Interviewer: A phenylalanine on one strand of our target, a bacterial PqqD family protein, lies against several side chains of the starting nanobody.

The target sequence is: MAKGRGITLIQEISVSKRLTHLALSDDGFLFDTASGNTFTLNSSATFILRRLIEGRDRKEIAEELCRAYDTGEEIAMQDIDQFLQYLLDLELLPQKDQEKRP

The nanobody, numbered sequentially along its chain, is: QVQLQESGGGLVQAGGSLRVSCAASGRTLSTFLVAWFRQAPGKEREFLAAMLWDGTTFYGDSVRGRFTISRDYAKNSVDLQLDGLRPEDTAVYYCAAIDEKDVNPGGSKFRYWGQGTQVTVSS

Co-folded model of the target and the binder:
Amino acid sequence: MAKGRGITLIQEISVSKRLTHLALSDDGFLFDTASGNTFTLNSSATFILRRLIEGRDRKEIAEELCRAYDTGEEIAMQDIDQFLQYLLDLELLPQKDQEKRP
Amino acid sequence: QVQLQESGGGLVQAGGSLRVSCAASGRTLSTFLVAWFRQAPGKEREFLAAMLWDGTTFYGDSVRGRFTISRDYAKNSVDLQLDGLRPEDTAVYYCAAIDEKDVNPGGSKFRYWGQGTQVTVSS
């Protein structure tokens, strides 16, 4: 039951749909098919984004990062969150609200 | 410098097929991301398909399964086969390209655009 999650569910569907518009190569070239913009990502960013596109959750991705890069889980979670904010800043994920600035 | 020229547009009946071609002069497209878009009157430009320099392909939702992108190294072109055409596919079809070396972390726009080729699908 999605109590108090009507907006959260819509945002999760919106994020999943937005991710389908991102074309990512294995060597870190990213094409946003919606805007027509292209980007380069480093290897850890590519690793994270690939798994986001595949529908993996943050905890699963963090565990895989720990194994692949020999890092702690809390640091991996922070890296994922920082990367998600980077995607929001580049308009590669939908904003939760148009008036996001406090 | 690269110059892109689309060709292969025309009039076709619904259910028919066309092949549009994006030929480049000046440089080979071997290191380029090449993408196809279309734009109908009064609508925003729509992404159709892209081919990365490593051969990876990506398709827009509305055309997946009907359109096929391919590369012809001998003609230095990236082609889009349009199958199962419908009247709503009527648009000007554009190709665009960017060299992999020109892509940066903060974002880059496509550097080169063709002039477009008209595709018209009658009912």
């Amino acid at each position: 039951m999605a109590k108090g999650r009507g907006i959260t569910l819509i945002q999760e569907i919106s994020v999943s749909k937005r991710l389908t518009h991102l074309a990512l190569s294995d060597d870190g070239f990213l094409f946003d098919t919606a805007s027509g913009n292209t980007f380069t990502l480093n290897s850890s960013a590519t690793f994270i984004l690939r798994r986001l596109i595949e529908g993996r959750d943050r905890k699963e991705i963090a565990e895989e990062l720990c194994r692949a890069y020999d890092t702690g889980e809390e640091i991996a979670m922070q890296d994922i969150d920082q990367f998600l904010q980077y995607l929001l800043d580049l308009e590669l994920l939908p904003q939760k609200d148009q008036e996001k600035r406090p | 410098q690269v110059q892109l020229q689309e060709s292969g547009g025309g009039l076709v009946q619904a259910g028919g097929s066309l092949r549009v071609s994006c030929a480049a002069s000046g440089r080979t497209l071997s290191t380029f991301l090449v993408a196809w878009f279309r734009q109908a009157p009064g609508k925003e430009r729509e992404f159709l398909a892209a081919m990365l320099w490593d051969g990876t392909t990506f398709y827009g939702d509305s055309v997946r399964g009907r359109f096929t992108i391919s590369r012809d190294y001998a003609k230095n072109s990236v082609d889009l086969q349009l199958d199962g055409l419908r009247p709503e596919d009527t648009a000007v079809y554009y190709c665009a390209a960017i060299d992999e070396k020109d892509v940066n972390p903060g974002g880059s726009k496509f550097r080169y655009w063709g002039q477009g080729t008209q595709v018209t699908v009658s009912s």

How do they meet?

Designer: That phenylalanine is target F31, contacted by binder L33, F47, A50 and F110. The binder's CDR3 loop also hydrogen-bonds to target T38, T40 and Y86. All structures and binding effects here are model predictions, and experiments might disagree. Each trial builds on the best design so far, the parent sequence.

Interviewer: Take N104Y+G107L in CDR3. N104 pairs its backbone with target T40, and G107 grazes target T38 and F39. How well does this variant bind?

Designer: Probably far less well than before. No reliable pose emerges. Added bulk may crowd the loop, but either swap could be responsible.

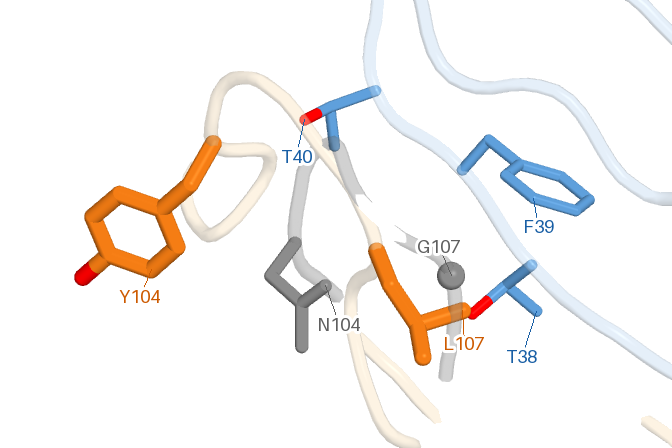
G107L and N104Y near target T38, F39 and T40, with old side chains gray, new ones orange and target residues blue. Dashes in these pictures mark polar contacts in a single prediction; the text follows the consensus of the predictions, so the two can differ.

Interviewer: F58Y+G107H changes that glycine along with F58, which rests on target A23 from CDR2. Does it still hold on as well?

Designer: No, its predicted hold is far weaker, again without a dependable pose. The tyrosine's effect cannot be separated from the histidine's.

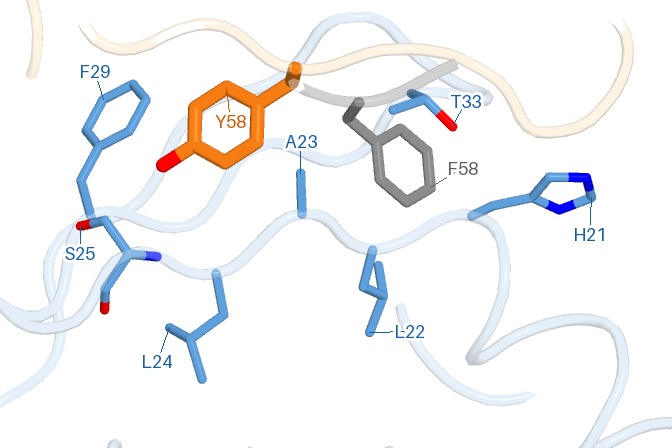
F58Y among target residues including A23, L24, S25 and F29.

Interviewer: Is G107D alone, beside target T38 and F39, worse at binding than the parent sequence?

Designer: Yes, it is predicted to be much worse, with no settled pose. This isolates position 107. I infer that the loop needs glycine's small size or backbone freedom, which could also explain the earlier losses.

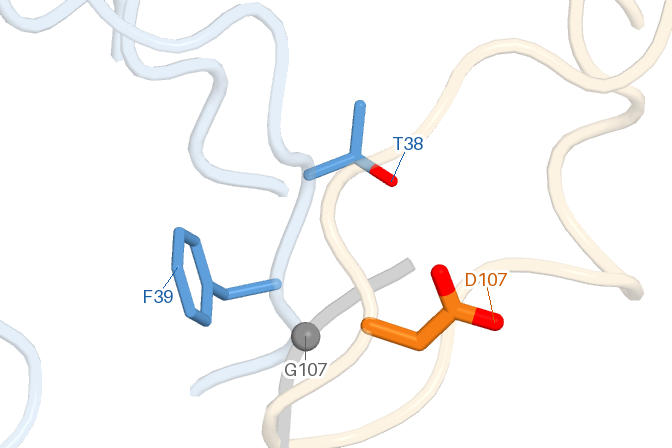
G107D laid onto the parent sequence's pose, beside target T38 and F39.

Interviewer: In G106P+S108N, the glycine skims target F39 and L90, and the serine hydrogen-bonds to target T38 through its backbone. Does the pair weaken or strengthen binding?

Designer: It weakens predicted binding and leaves the pose uncertain. Proline might restrict the loop's turn, though neither swap appears alone.

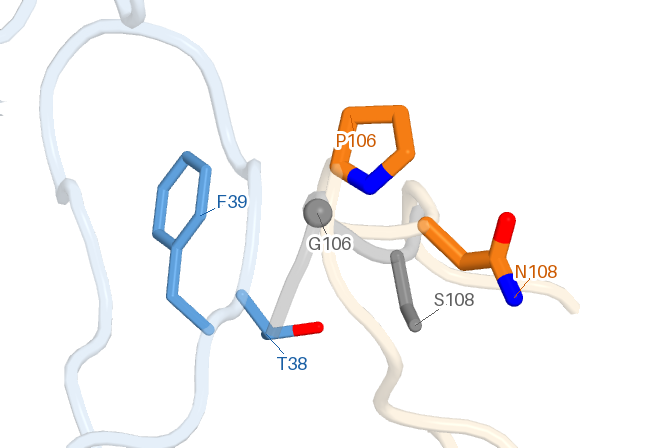
G106P and S108N near target T38 and F39.

Interviewer: N104T+F110L alters the backbone partner of target T40 and a CDR3 ring lying on target F31 and G36. What is the expected outcome?

Designer: Probably improved binding, and this becomes the parent sequence. T104 keeps the backbone bond, and L110 still meets F31. Threonine favors extended backbones and leucine may fit more comfortably, but the credit could belong to either.

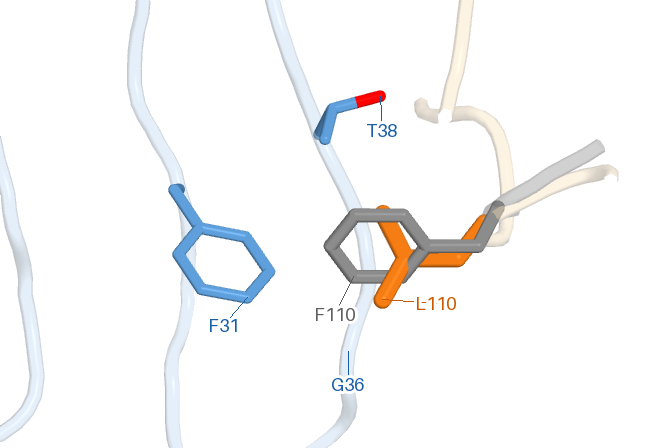
F110L beside target F31, G36 and T38.

Interviewer: P105's backbone bonds to target Y86, and G107 sits near target T38 and F39. After P105I+G107I, how well does the nanobody bind?

Designer: Probably far less well, and no trustworthy pose remains. Losing G107 could suffice, so this says little about the proline.

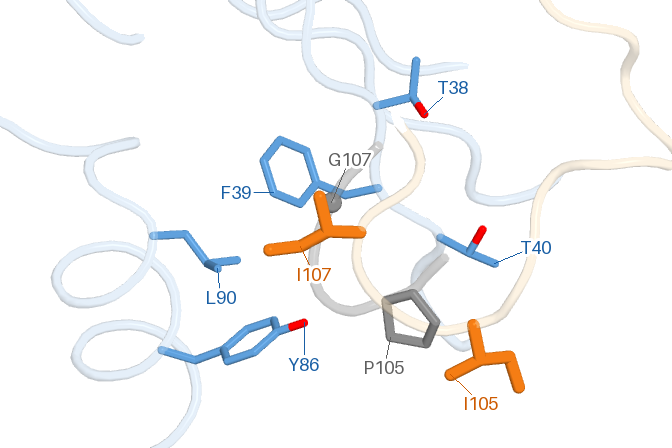
P105I and G107I near target T38, F39, T40, Y86 and L90.

Interviewer: A50W+S108A changes a CDR2 contact with target F31 and the serine bonded to target T38. Is the hold as good as before?

Designer: No, it is modelled as weaker. A108 retains the backbone bonds. W50 reaches target A23 and F31, but binder A35 loses contact with F31. The large ring may disturb that packing, although the alanine could contribute.

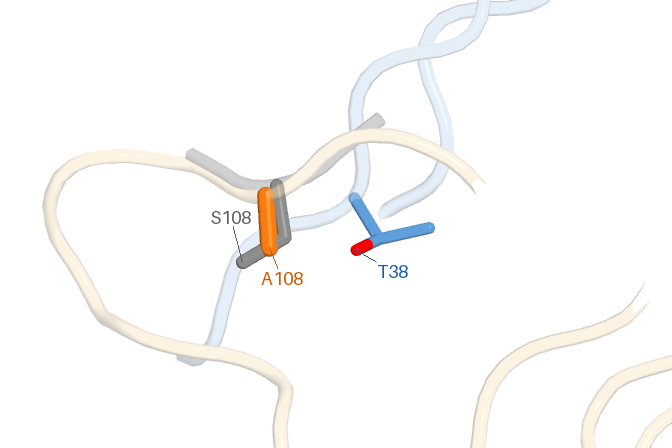
S108A beside target T38.

Interviewer: A50G+F58N replaces the alanine on target F31 and the ring now lying on target A23 and L24. Is it a worse binder?

Designer: No, the predictions are comparable, so the parent sequence stays. G50 hardly reaches F31. N58 hydrogen-bonds to the backbone of target T20 and L22 and rests on T33, while binder D54 gains contact with target S25. These gains may offset the lost packing.

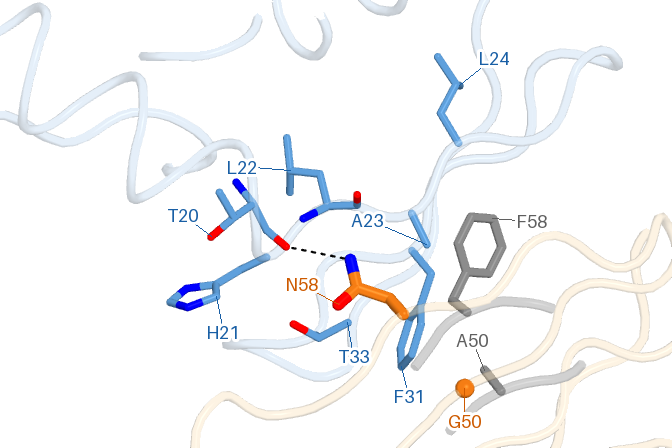
A50G and F58N near target T20, L22, A23, F31 and T33.

Interviewer: K109, in CDR3, only brushes target G36 and N37. Does K109Q weaken or strengthen binding?

Designer: Neither; predicted binding is steady, and the swap is not kept. Glutamine adds a hydrogen bond to N37, perhaps worth little because water competes for the same groups.

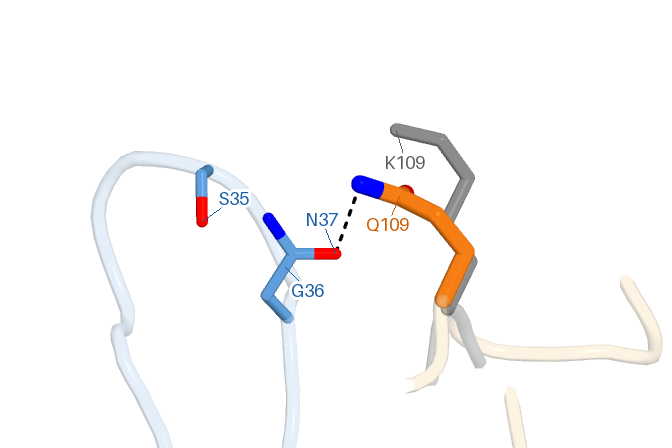
K109Q beside target S35, G36 and N37.

Interviewer: What is expected from S108Q, at the backbone bonds to target T38?

Designer: Probably unchanged binding, so serine stays. The bonds persist, though binder F58 loses contact with target L24. Backbone bonding plausibly leaves this side chain some freedom.

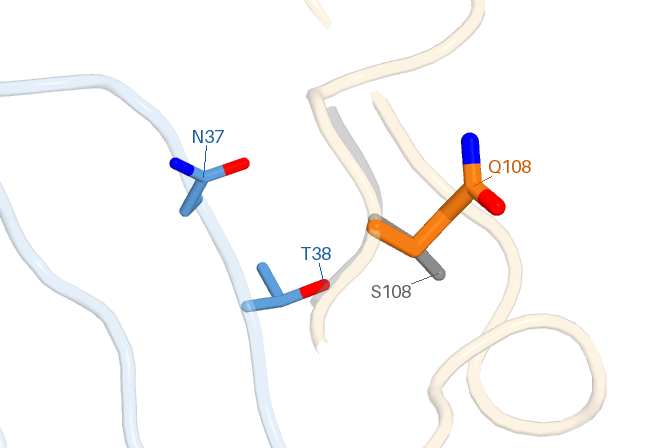
S108Q beside target N37 and T38.

Interviewer: D54, in CDR2, sits near target D27, and both are negative. K109 is at the edge of target G36 and N37. How well does D54T+K109P bind?

Designer: Probably better than before, and both swaps are carried forward. T54 lightly touches D27 without the like charge, and P109 still skims G36 and N37. Relieved repulsion, a stiffer loop, or both could explain it.

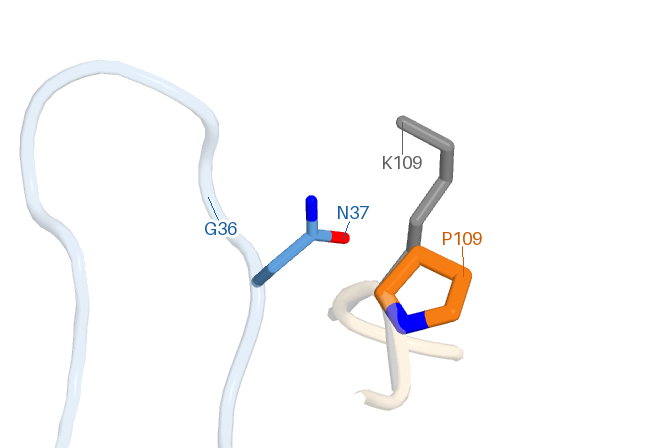
K109P beside target G36 and N37.

Interviewer: L33, in CDR1, lies against target F31. Does L33F hold on as well?

Designer: Yes, and better still in the prediction, making it the parent sequence. F33 spans target F29, F31 and T38. Binder F58 gains target S25, while binder A50 loses F31. The broader ring seems to fill the space between the target's aromatic side chains better than leucine.

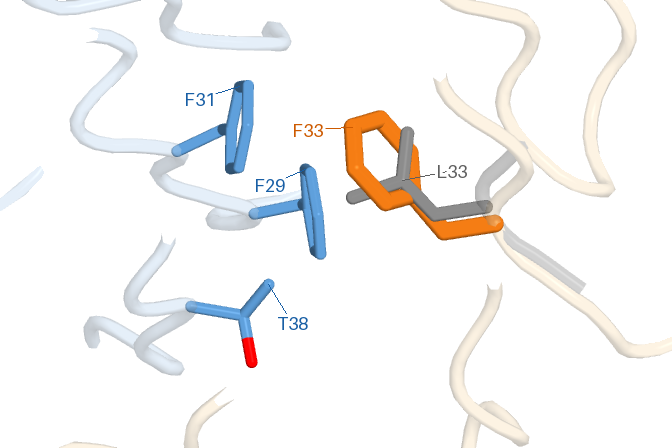
L33F beside target F29, F31 and T38.

Interviewer: F58 now covers target A23, L24 and S25. L110 touches target F31 and pairs backbones with G36. Is F58L+L110H worse at binding?

Designer: Yes, far worse as modelled, and the binder sits differently. L58 meets target A23 and T33, while H110 has no lasting contact. A more polar residue may suit F31 poorly, but either swap could shift the pose.

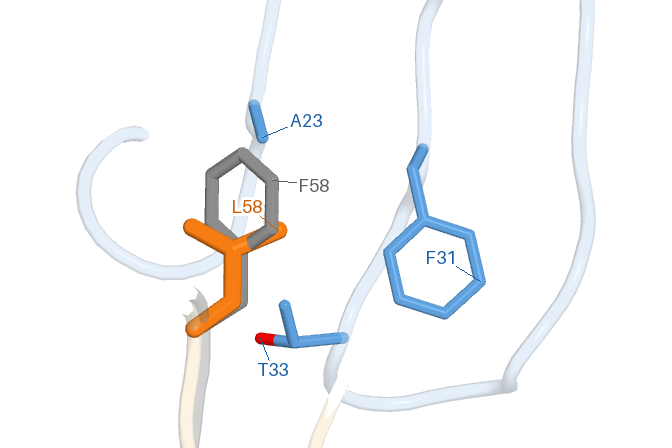
F58L near target A23, F31 and T33, with the old binder laid onto the new pose.

Interviewer: F33I+P109R replaces the ring on target F29, F31 and T38, and the proline near target G36 and N37. Does binding weaken or strengthen?

Designer: It is predicted to weaken greatly. I33 keeps only F29, and R109 makes just glancing contact. Binder A50 regains F31, but binder F58 loses S25. Reduced packing and a looser loop may both matter.

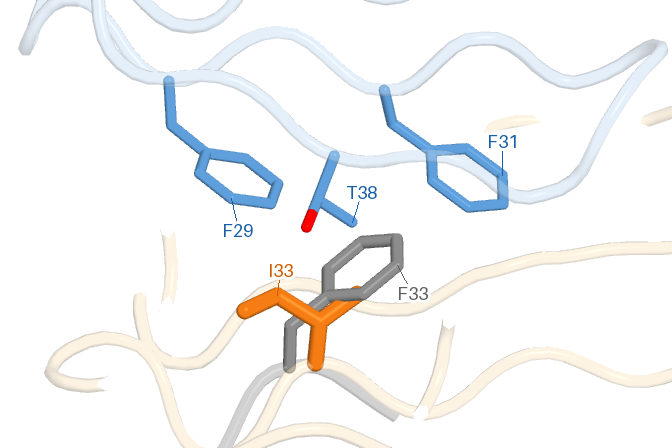
F33I beside target F29, F31 and T38.

Interviewer: F33V+S108D changes that same ring and the serine bonded to target T38. What outcome is expected?

Designer: Probably diminished binding. V33 touches only F29, binder A50 again meets F31, and D108 preserves the backbone bonds. This fits a preference for a broad ring at 33, though the new charge may also count.

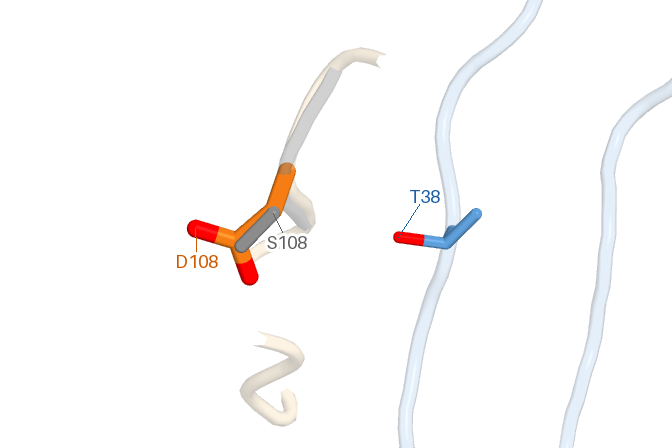
S108D beside target T38.

Interviewer: R111, in CDR3, makes no sustained target contact. How well does R111K bind?

Designer: Probably about as well as before, and arginine stays. Lysine keeps the charge and likewise makes no lasting contact.

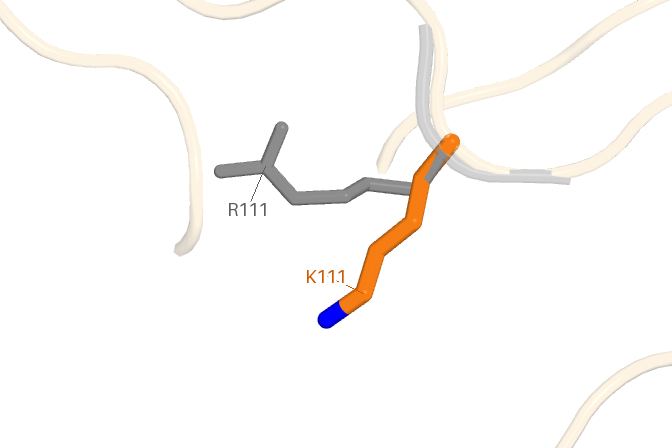
R111K, with no target residue close enough to be drawn.

Interviewer: Which design is best overall?

Designer: The one carrying L33F+D54T+N104T+K109P+F110L. It is predicted to bind far better than the start, with a confidently modelled interface.

Its sequence is: QVQLQESGGGLVQAGGSLRVSCAASGRTLSTFFVAWFRQAPGKEREFLAAMLWTGTTFYGDSVRGRFTISRDYAKNSVDLQLDGLRPEDTAVYYCAAIDEKDVTPGGSPLRYWGQGTQVTVSS

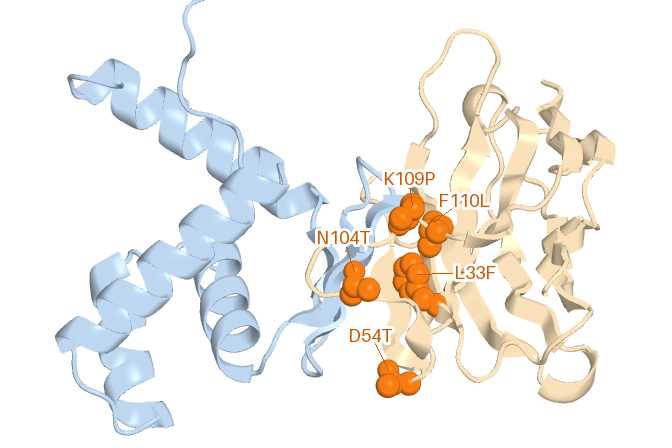
The final complex, with the target pale blue, the binder pale orange and side chains that differ from the start as orange spheres.

Interviewer: So what does this target want?

Designer: The predictions favor hydrophobic cover over target F29 and F31. Binder F33 bridges them, with F37, F47 and L110 on F31, and L52, W53 and V103 on F29. Binder F58 covers target A23 through S25, though a polar alternative is tolerated alongside G50.

They also favor a CDR3 shaped for backbone bonding: binder T104 to target T40, P105 to Y86, S108 to T38 and L110 to G36. Neutral T54 near target D27 and rigid P109 are favored as a pair.

The clearest thing to avoid is replacing binder G107. Smaller side chains at 33, tryptophan at 50, proline at 106 and histidine at 110 also look unfavorable, though each appears only with another swap.